Designing a nanobody against a Burkholderia VRR-NUC domain protein

The target is a VRR-NUC domain-containing protein from Burkholderia. Its sequence is: MSATPEGKIKAKVKLLLKAFNVYQHWPVLRGEGSPTLDCNACAGGYYFTIETKAEGKRPTARQQITMGEARAAGAFVFVVSDDESLLRLKCYLEILLAPDFRGA

The binder is a nanobody of 123 residues, which starts as: EVQLLESGGGEVQPGGSLRLSCAASGFTYDDYILSWYRQAPGKQREWVSVIKSGDRTYYAESVKGRFTISRDNAKNTLYLQMSSLRAEDTAVYYCVRLDMYEEGGQRYPSLYWGQGTLVTVKP

Predicted complex (target, then binder):
Amino acid sequence: MSATPEGKIKAKVKLLLKAFNVYQHWPVLRGEGSPTLDCNACAGGYYFTIETKAEGKRPTARQQITMGEARAAGAFVFVVSDDESLLRLKCYLEILLAPDFRGA
Amino acid sequence: EVQLLESGGGEVQPGGSLRLSCAASGFTYDDYILSWYRQAPGKQREWVSVIKSGDRTYYAESVKGRFTISRDNAKNTLYLQMSSLRAEDTAVYYCVRLDMYEEGGQRYPSLYWGQGTLVTVKP
């Protein structure tokens, strides 16, 4: 169980992504390797990346550079810090992943 | 300034029909997805339908077969034709636009919401 405000947001994001069967990777950040945001995700053939923050906090300058690089490569970038931003991610998944009725 | 404006809501008897419209203005980016959401009193907003590129359409199971989403690109207008309406369809209906790519350094997908139009299906 996460006790921090940011950890609580991460838990909500993980549950949301799991409900939509999103491929999600949460790197361990120990100051080594290239900068990354909290989560790398893929669904419906689209890569997107997610940074989680406690409510009222902003991405760091380093994180903003990483976000810009991801956007330049064509990724969607989310910052999730409260219920409104979590709803925004949920709506993105619902709209993007709506079932293709051309199946059976 | 971008704007989505819904219209066509009102009161209707069970089994009735309504057509909702959503006029879009101020948008310049052409890679986007359009959707309808609704919010019943005391409930969270829920996804209703989406129209994607190539006019591919998808529906929530609760409305499939009764609702038809469509658009008229010449008028920049999204529609939701609702038929066989039920009391549980009573809600504020929202037009939603997702821009698939955003230029100019924005860090989030751009979701735009209309103000909503009320549909009331009498019990």
């Amino acid at each position: 169980m996460s006790a921090t405000p940011e950890g609580k947001i991460k838990a909500k994001v993980k549950l949301l992504l799991k409900a939509f069967n999103v491929y999600q990777h949460w790197p361990v950040l120990r100051g080594e390797g290239s900068p990354t945001l909290d989560c790398n995700a893929c669904a419906g053939g689209y890569y997107f990346t997610i940074e989680t923050k406690a409510e009222g906090k902003r991405p760091t300058a380093r994180q903003q550079i990483t976000m810009g690089e991801a956007r330049a490569a064509g990724a969607f970038v989310f910052v999730v810090s409260d219920d409104e931003s979590l709803l925004r991610l949920k709506c993105y998944l619902e709209i993007l992943l709506a079932p293709d009725f051309r199946g059976a | 300034e971008v704007q989505l404006l819904e219209s066509g809501g009102g009161e209707v008897q069970p089994g009735g029909s309504l057509r909702l419209s959503c006029a879009a203005s101020g948008f310049t980016y052409d890679d986007y997805i359009l959707s309808w959401y609704r919010q019943a009193p005391g409930k969270q907003r829920e996804w209703v339908s989406v129209i994607k590129s190539g006019d591919r359409t998808y529906y929530a199971e609760s409305v499939k077969g009764r609702f038809t989403i469509s658009r008229d690109n010449a008028k920049n207008t999204l529609y939701l034709q609702m038929s066989s309406l039920r009391a549980e369809d009573t809600a504020v209906y929202y037009c939603v636009r997702l821009d698939m790519y955003e230029e100019g350094g924005q860090r989030y997908p751009s979701l735009y919401w209309g103000q909503g139009t009320l549909v009331t299906v009498k019990p």

The site on the target includes a helix running through Arg88, Cys91, Tyr92, Glu94, Ile95 and Leu96, and the loop that follows it. Alongside lie the strand residues Tyr46, Phe76 and Phe78, and a helical stretch bearing Gly68, Arg71 and Ala72.

Every structure here is a computed model, and every binding outcome is a prediction drawn from such models, with nothing measured. Numbering runs sequentially along each chain rather than by an antibody scheme. Each step makes substitutions in the best binder so far, which we call the parent sequence.

Binder Ser53, in CDR2, has no lasting contact with the target. Is the nanobody a worse binder after changing serine 53 to proline? Yes, it is predicted to bind worse, so serine stays. Proline makes no lasting contact either, and the interface does not explain the loss.

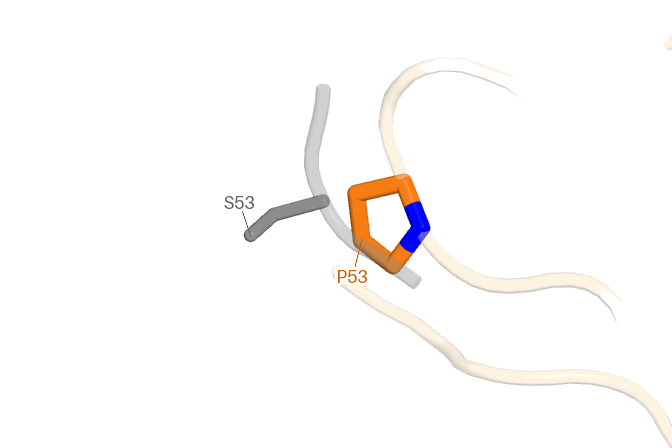
Serine 53 to proline, with the old side chain gray and the new one orange; target residues, blue in close-ups, are too distant to be drawn here. Dashes in these pictures mark polar contacts in a single prediction; a bond that most other predictions lack is treated as absent in the text.

In CDR3, Arg107 rests against target Arg71, Tyr108 grazes that same residue, and Leu111 meets target Arg88. Does changing arginine 107 to glutamate, tyrosine 108 to phenylalanine and leucine 111 to aspartate make the binder less effective? Yes, far less effective in the prediction, and all three are dropped. The model cannot place this variant reliably, so there are no new contacts to read. Two added acids may suit this largely hydrophobic site poorly.

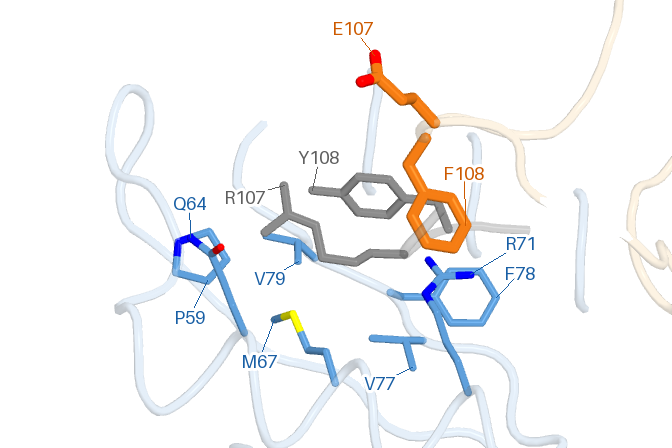
Tyrosine 108 to phenylalanine and arginine 107 to glutamate, laid onto the parent sequence's pose, near target Gln64, Met67, Arg71 and Phe78.

Binder Tyr58 lies against target Ala98 and Pro99, Met100 against target Tyr46 and Phe76, and Pro109 against target Phe76, Phe78 and Tyr92. What happens to affinity when we change tyrosine 58 to histidine, methionine 100 to glutamate and proline 109 to methionine? Predicted affinity rises, and this becomes the parent sequence. His58 keeps only target Ala98 and Glu100 only target Phe76, but Met109 adds target Leu96 to its aromatic partners. Binder Gln106 also settles against target Gly68, Arg71 and Ala72. A flexible methionine plausibly fills the hydrophobic patch better than proline, though this step cannot apportion credit.

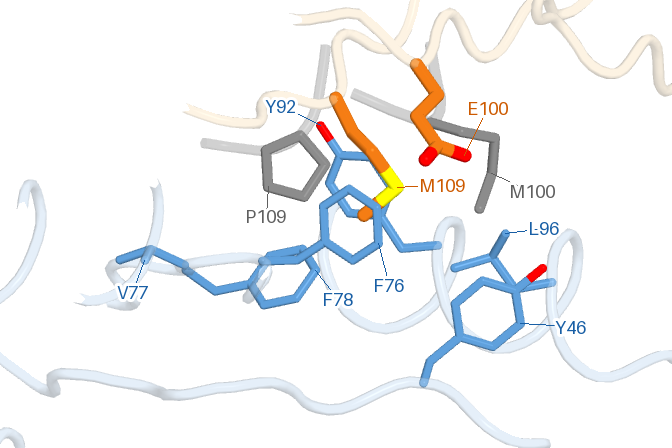
Proline 109 to methionine and methionine 100 to glutamate, with target Tyr46, Phe76, Phe78, Tyr92 and Leu96.

Binder Glu100 now touches target Phe76. What verdict would you give glutamate 100 to asparagine? Neutral: predicted binding is about flat, and glutamate stays. Asparagine touches the same ring, while binder Trp47 gains target Phe101 and binder Arg107 loses a hydrogen bond to the backbone of target Gly74. Apparently one polar side chain serves about as well as the other here.

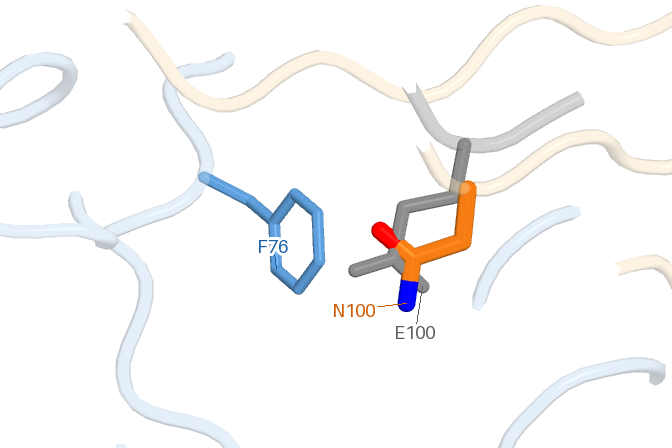
Glutamate 100 to asparagine, beside target Phe76.

Binder Ser53 still has no regular partner, Gln106 lies along target Gly68, Arg71 and Ala72, and Ser110 brushes target Tyr92. Would ordering serine 53 to glutamate, glutamine 106 to tyrosine and serine 110 to threonine give us a better binder? No, a far worse one is predicted, and the parent sequence stands. The new residues have the same partners as the old, so the contacts leave the drop unexplained.

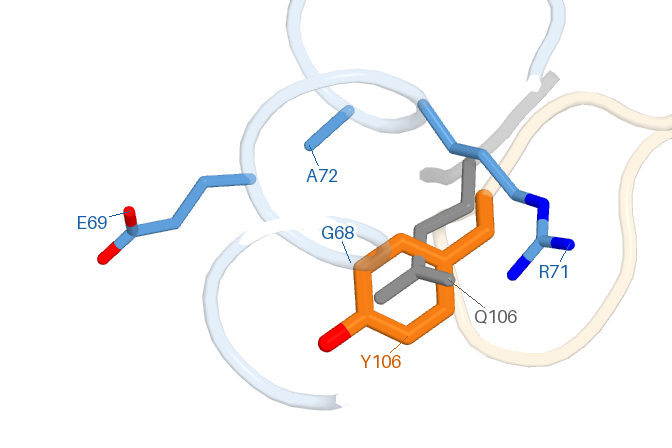
Glutamine 106 to tyrosine, with target Gly68, Glu69, Arg71 and Ala72.

Binder Val50 just reaches target Ile95, Glu100 sits on target Phe76, and Gly105 skims target Arg71 and Ala72. What does changing valine 50 to tyrosine, glutamate 100 to arginine and glycine 105 to alanine do to the strength of the complex? It greatly weakens the modelled complex, so none is kept. Tyr50 presses on target Ile95, and the other two keep their partners. Binder Trp113 gains target Leu87, but binder Tyr37 and Lys52 lose hydrogen bonds to the target helix backbone, and Met109 loses target Leu96. The bulky tyrosine may be nudging that helix out of place.

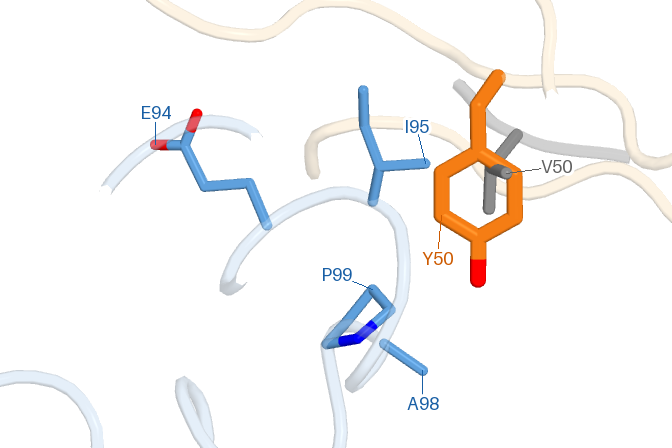
Valine 50 to tyrosine, with target Glu94, Ile95, Ala98 and Pro99.

Consider binder Glu100 again, resting on target Phe76. Is the nanobody a worse binder after changing glutamate 100 to methionine? No, it is predicted to bind better, and this becomes the parent sequence. The restored methionine spans target Tyr46 and Phe76, although binder Arg107 loses its hydrogen bond to target Gly74. A slender nonpolar chain probably suits these two rings better than glutamate or asparagine does. The earlier gain therefore seems to come from His58, Met109 or both, in spite of the glutamate.

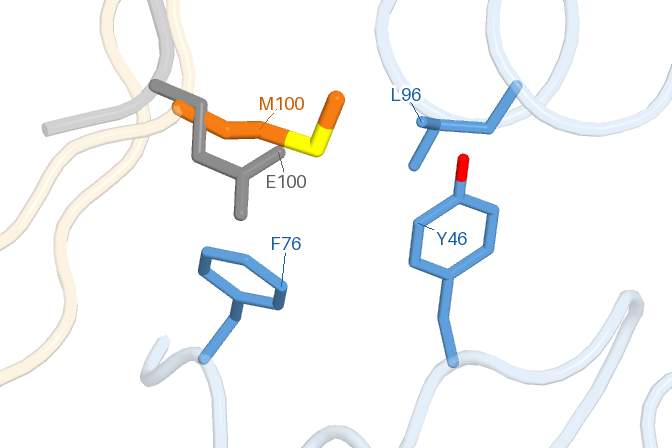
Glutamate 100 to methionine, with target Tyr46, Phe76 and Leu96.

Binder Ile33, in CDR1, contacts target Ile95; Leu98 nestles among target Tyr92, Ile95 and Leu96; and Gln106 covers target Gly68, Arg71 and Ala72. Does changing isoleucine 33 to tyrosine, leucine 98 to isoleucine and glutamine 106 to tryptophan make the binder less effective? Yes, computed binding is far worse, and we discard them. Target Leu96 passes from position 98 to Tyr33, Trp106 keeps glutamine's partners, and binder His58 and Arg107 gain hydrogen bonds to the target backbone. These contacts do not account for the loss, though the larger rings may fit awkwardly.

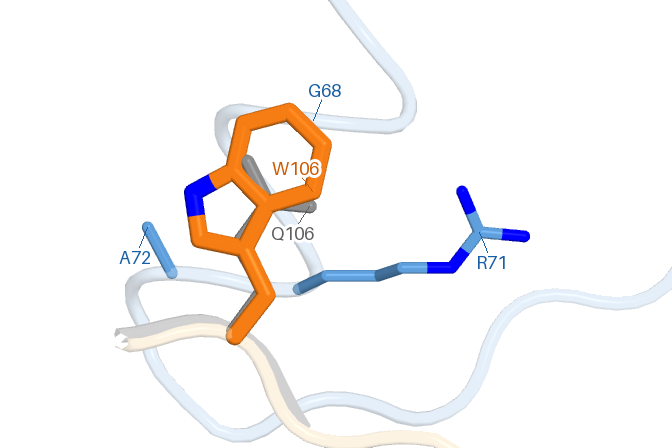
Glutamine 106 to tryptophan, with target Gly68, Arg71 and Ala72.

Binder Arg56, in CDR2, has no persistent hold on the target. What happens to affinity on changing arginine 56 to phenylalanine? Predicted affinity holds about steady, and arginine stays. Phe56 leans on target Arg102, and binder Thr57 forms a backbone hydrogen bond with target Phe101. Such additions at the rim seem to be worth little.

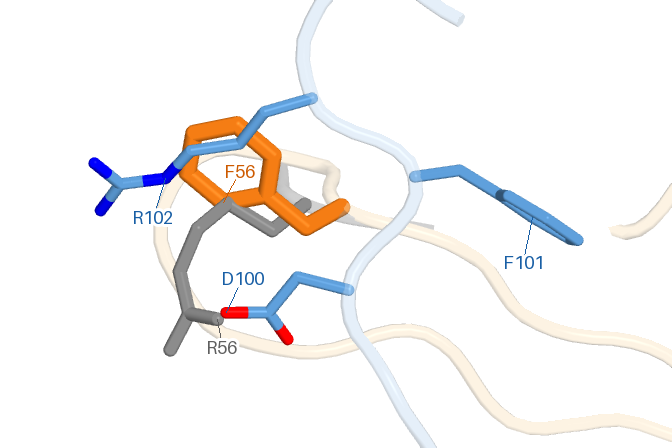
Arginine 56 to phenylalanine, with target Asp100, Phe101 and Arg102.

Binder Arg107 lies against target Gly74 and Phe76, and its backbone hydrogen-bonds to that of target Arg71. What is your verdict on arginine 107 to lysine? Neutral: expected binding is essentially level, so the parent sequence stands. Lysine preserves all these contacts, probably because it is also long and positive, and the hydrogen bond uses only backbone atoms.

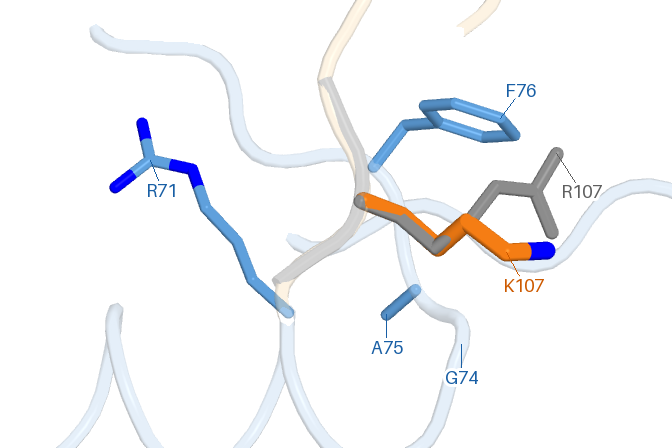
Arginine 107 to lysine, with target Arg71, Gly74, Ala75 and Phe76.

Binder Val50 lightly touches target Ile95 and Ala98, Arg107 holds target Arg71, Gly74 and Phe76, and Leu111 meets target Tyr92 through both packing and a backbone hydrogen bond. Would ordering valine 50 to isoleucine, arginine 107 to tyrosine and leucine 111 to tyrosine give us a better binder? No, the prediction is far worse, and none is adopted. No dependable binding arrangement emerges. Perhaps the rings disrupt the seating of CDR3, but no single substitution can be blamed.

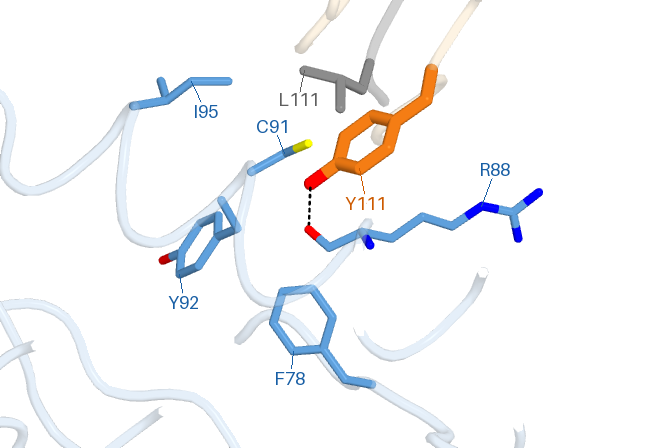
Leucine 111 to tyrosine, with target Phe78, Arg88, Cys91, Tyr92 and Ile95.

In the present parent sequence, Ser53 remains without a stable target contact. What does serine 53 to proline do to the strength of this complex? Nothing notable is predicted, and serine stays. Proline again finds no partner, so its earlier cost appears to depend on the surrounding sequence.

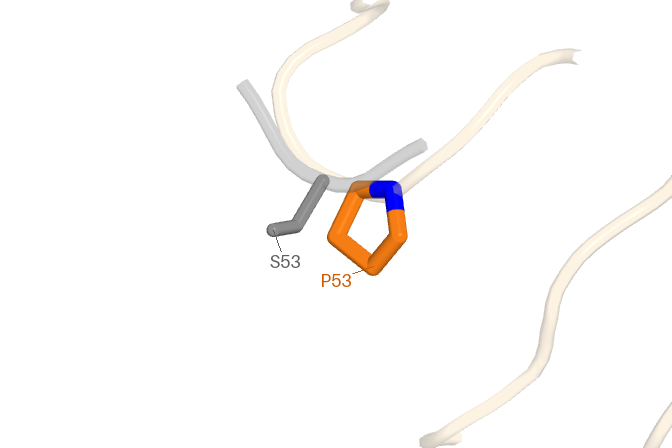
Serine 53 to proline, with no target residue near enough to be drawn.

Binder Val96 grazes target Ile95, Met100 spans target Tyr46 and Phe76, and Gln106 meets target Gly68, Arg71 and Ala72. Is the binder worse after changing valine 96 to methionine, methionine 100 to tyrosine and glutamine 106 to leucine? Yes, it is predicted to bind far worse, and the set is rejected. Met96 presses on target Ile95, Tyr100 trades target Tyr46 for Leu96, and Leu106 loses target Gly68. Other contacts along the target helix come and go, with target Tyr92 losing binder Leu98 and its hydrogen bond to the Met109 backbone. The added bulk may shift the binder into a poorer fit.

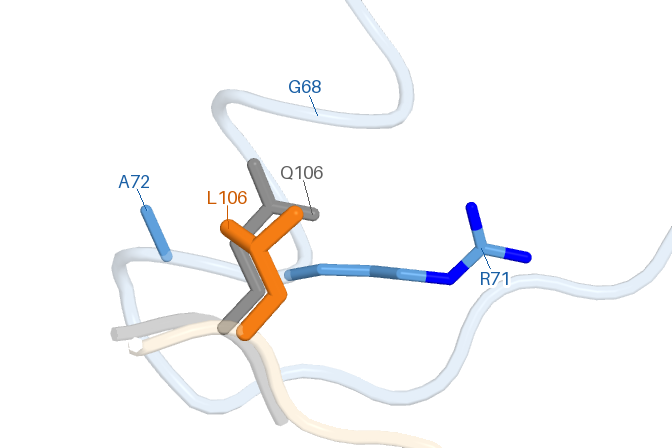
Glutamine 106 to leucine, with target Gly68, Arg71 and Ala72.

Binder Gln106 has those same partners, Tyr108 rests on target Arg71, and Ser110 brushes target Tyr92. Does changing glutamine 106 to aspartate, tyrosine 108 to valine and serine 110 to methionine make the binder less effective? Yes, predicted binding falls, and the parent sequence stands. Asp106 keeps only target Arg71, Val108 merely grazes target Phe76, and Met110 gains nothing. Binder Trp47 picks up target Phe101, but the Met109 backbone loses its hydrogen bond to target Tyr92. The shorter side chains at 106 and 108 probably cover the surface around target Arg71 less well.

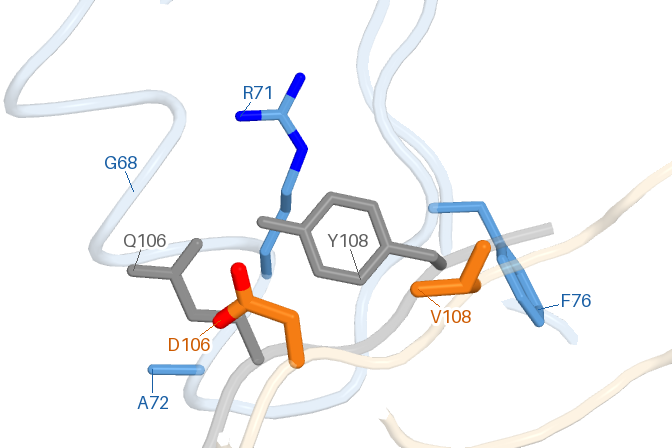
Glutamine 106 to aspartate and tyrosine 108 to valine, with target Gly68, Arg71, Ala72 and Phe76.

Binder Gly105 only skims target Arg71 and Ala72. What happens to affinity when we change glycine 105 to methionine? Computed affinity hardly moves, and glycine stays. Methionine touches the same pair just as faintly, which suggests that it points mostly toward solvent.

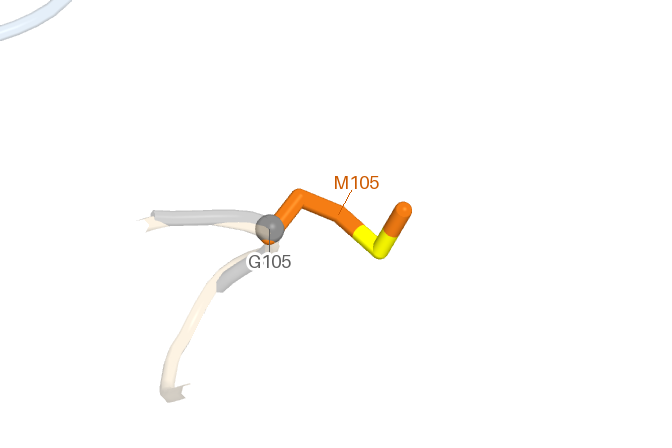
Glycine 105 to methionine, with no target residue close enough to be drawn.

Binder His58 lies against target Ala98, Pro99 and Asp100. What verdict would you give histidine 58 to valine? Neutral: predicted binding is about flat, and histidine stays. Valine keeps target Ala98 and Pro99 and gives up Asp100, so modest packing on this loop seems sufficient.

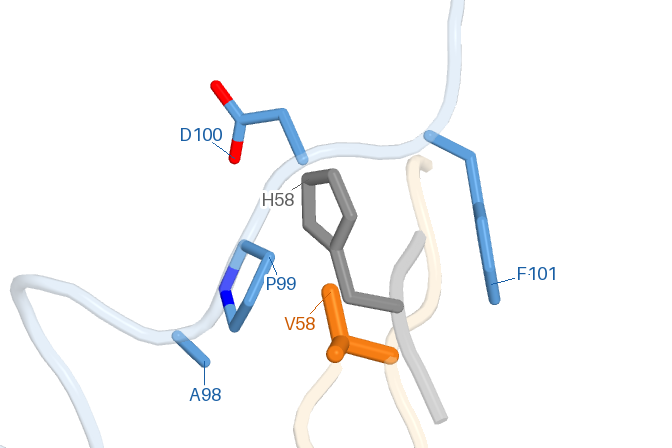
Histidine 58 to valine, with target Ala98, Pro99, Asp100 and Phe101.

The best design overall carries tyrosine 58 to histidine and proline 109 to methionine, with Met100 restored. It is predicted to bind far better than the start, with a confidently modelled interface. Its sequence is: EVQLLESGGGEVQPGGSLRLSCAASGFTYDDYILSWYRQAPGKQREWVSVIKSGDRTHYAESVKGRFTISRDNAKNTLYLQMSSLRAEDTAVYYCVRLDMYEEGGQRYMSLYWGQGTLVTVKP

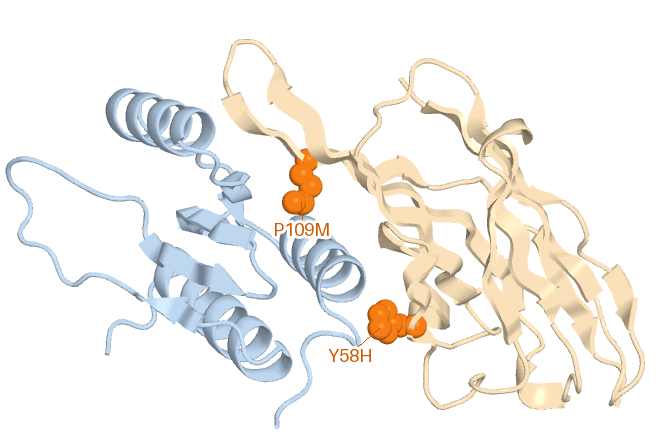
The whole final complex, target pale blue and binder pale orange, with side chains that differ from the start as orange spheres.

So what does this target want from a binder? The predictions favor flexible nonpolar side chains in CDR3 against its aromatic patch: Met100 on target Tyr46 and Phe76, and probably Met109, never tested alone, on target Phe76, Tyr92 and Leu96. In the favored model, binder Ile33, Ser35, Tyr37 and Leu98 surround target Ile95, with Trp47, Leu111 and Trp113 along the same helix. Binder Tyr37 and Lys52 add hydrogen bonds to target Glu94 and the Leu96 backbone, respectively. Near target Arg71, the predictions favor keeping binder Gln106, Tyr108 and a long positive residue at 107, while positions 56, 58 and 105 show some latitude.

They disfavor glutamate or asparagine at binder position 100. They also disfavor combinations that add bulk around target Ile95, replace binder Gln106, or put acids or rings at binder positions 107 and 111, though those warnings rest on substitutions made together.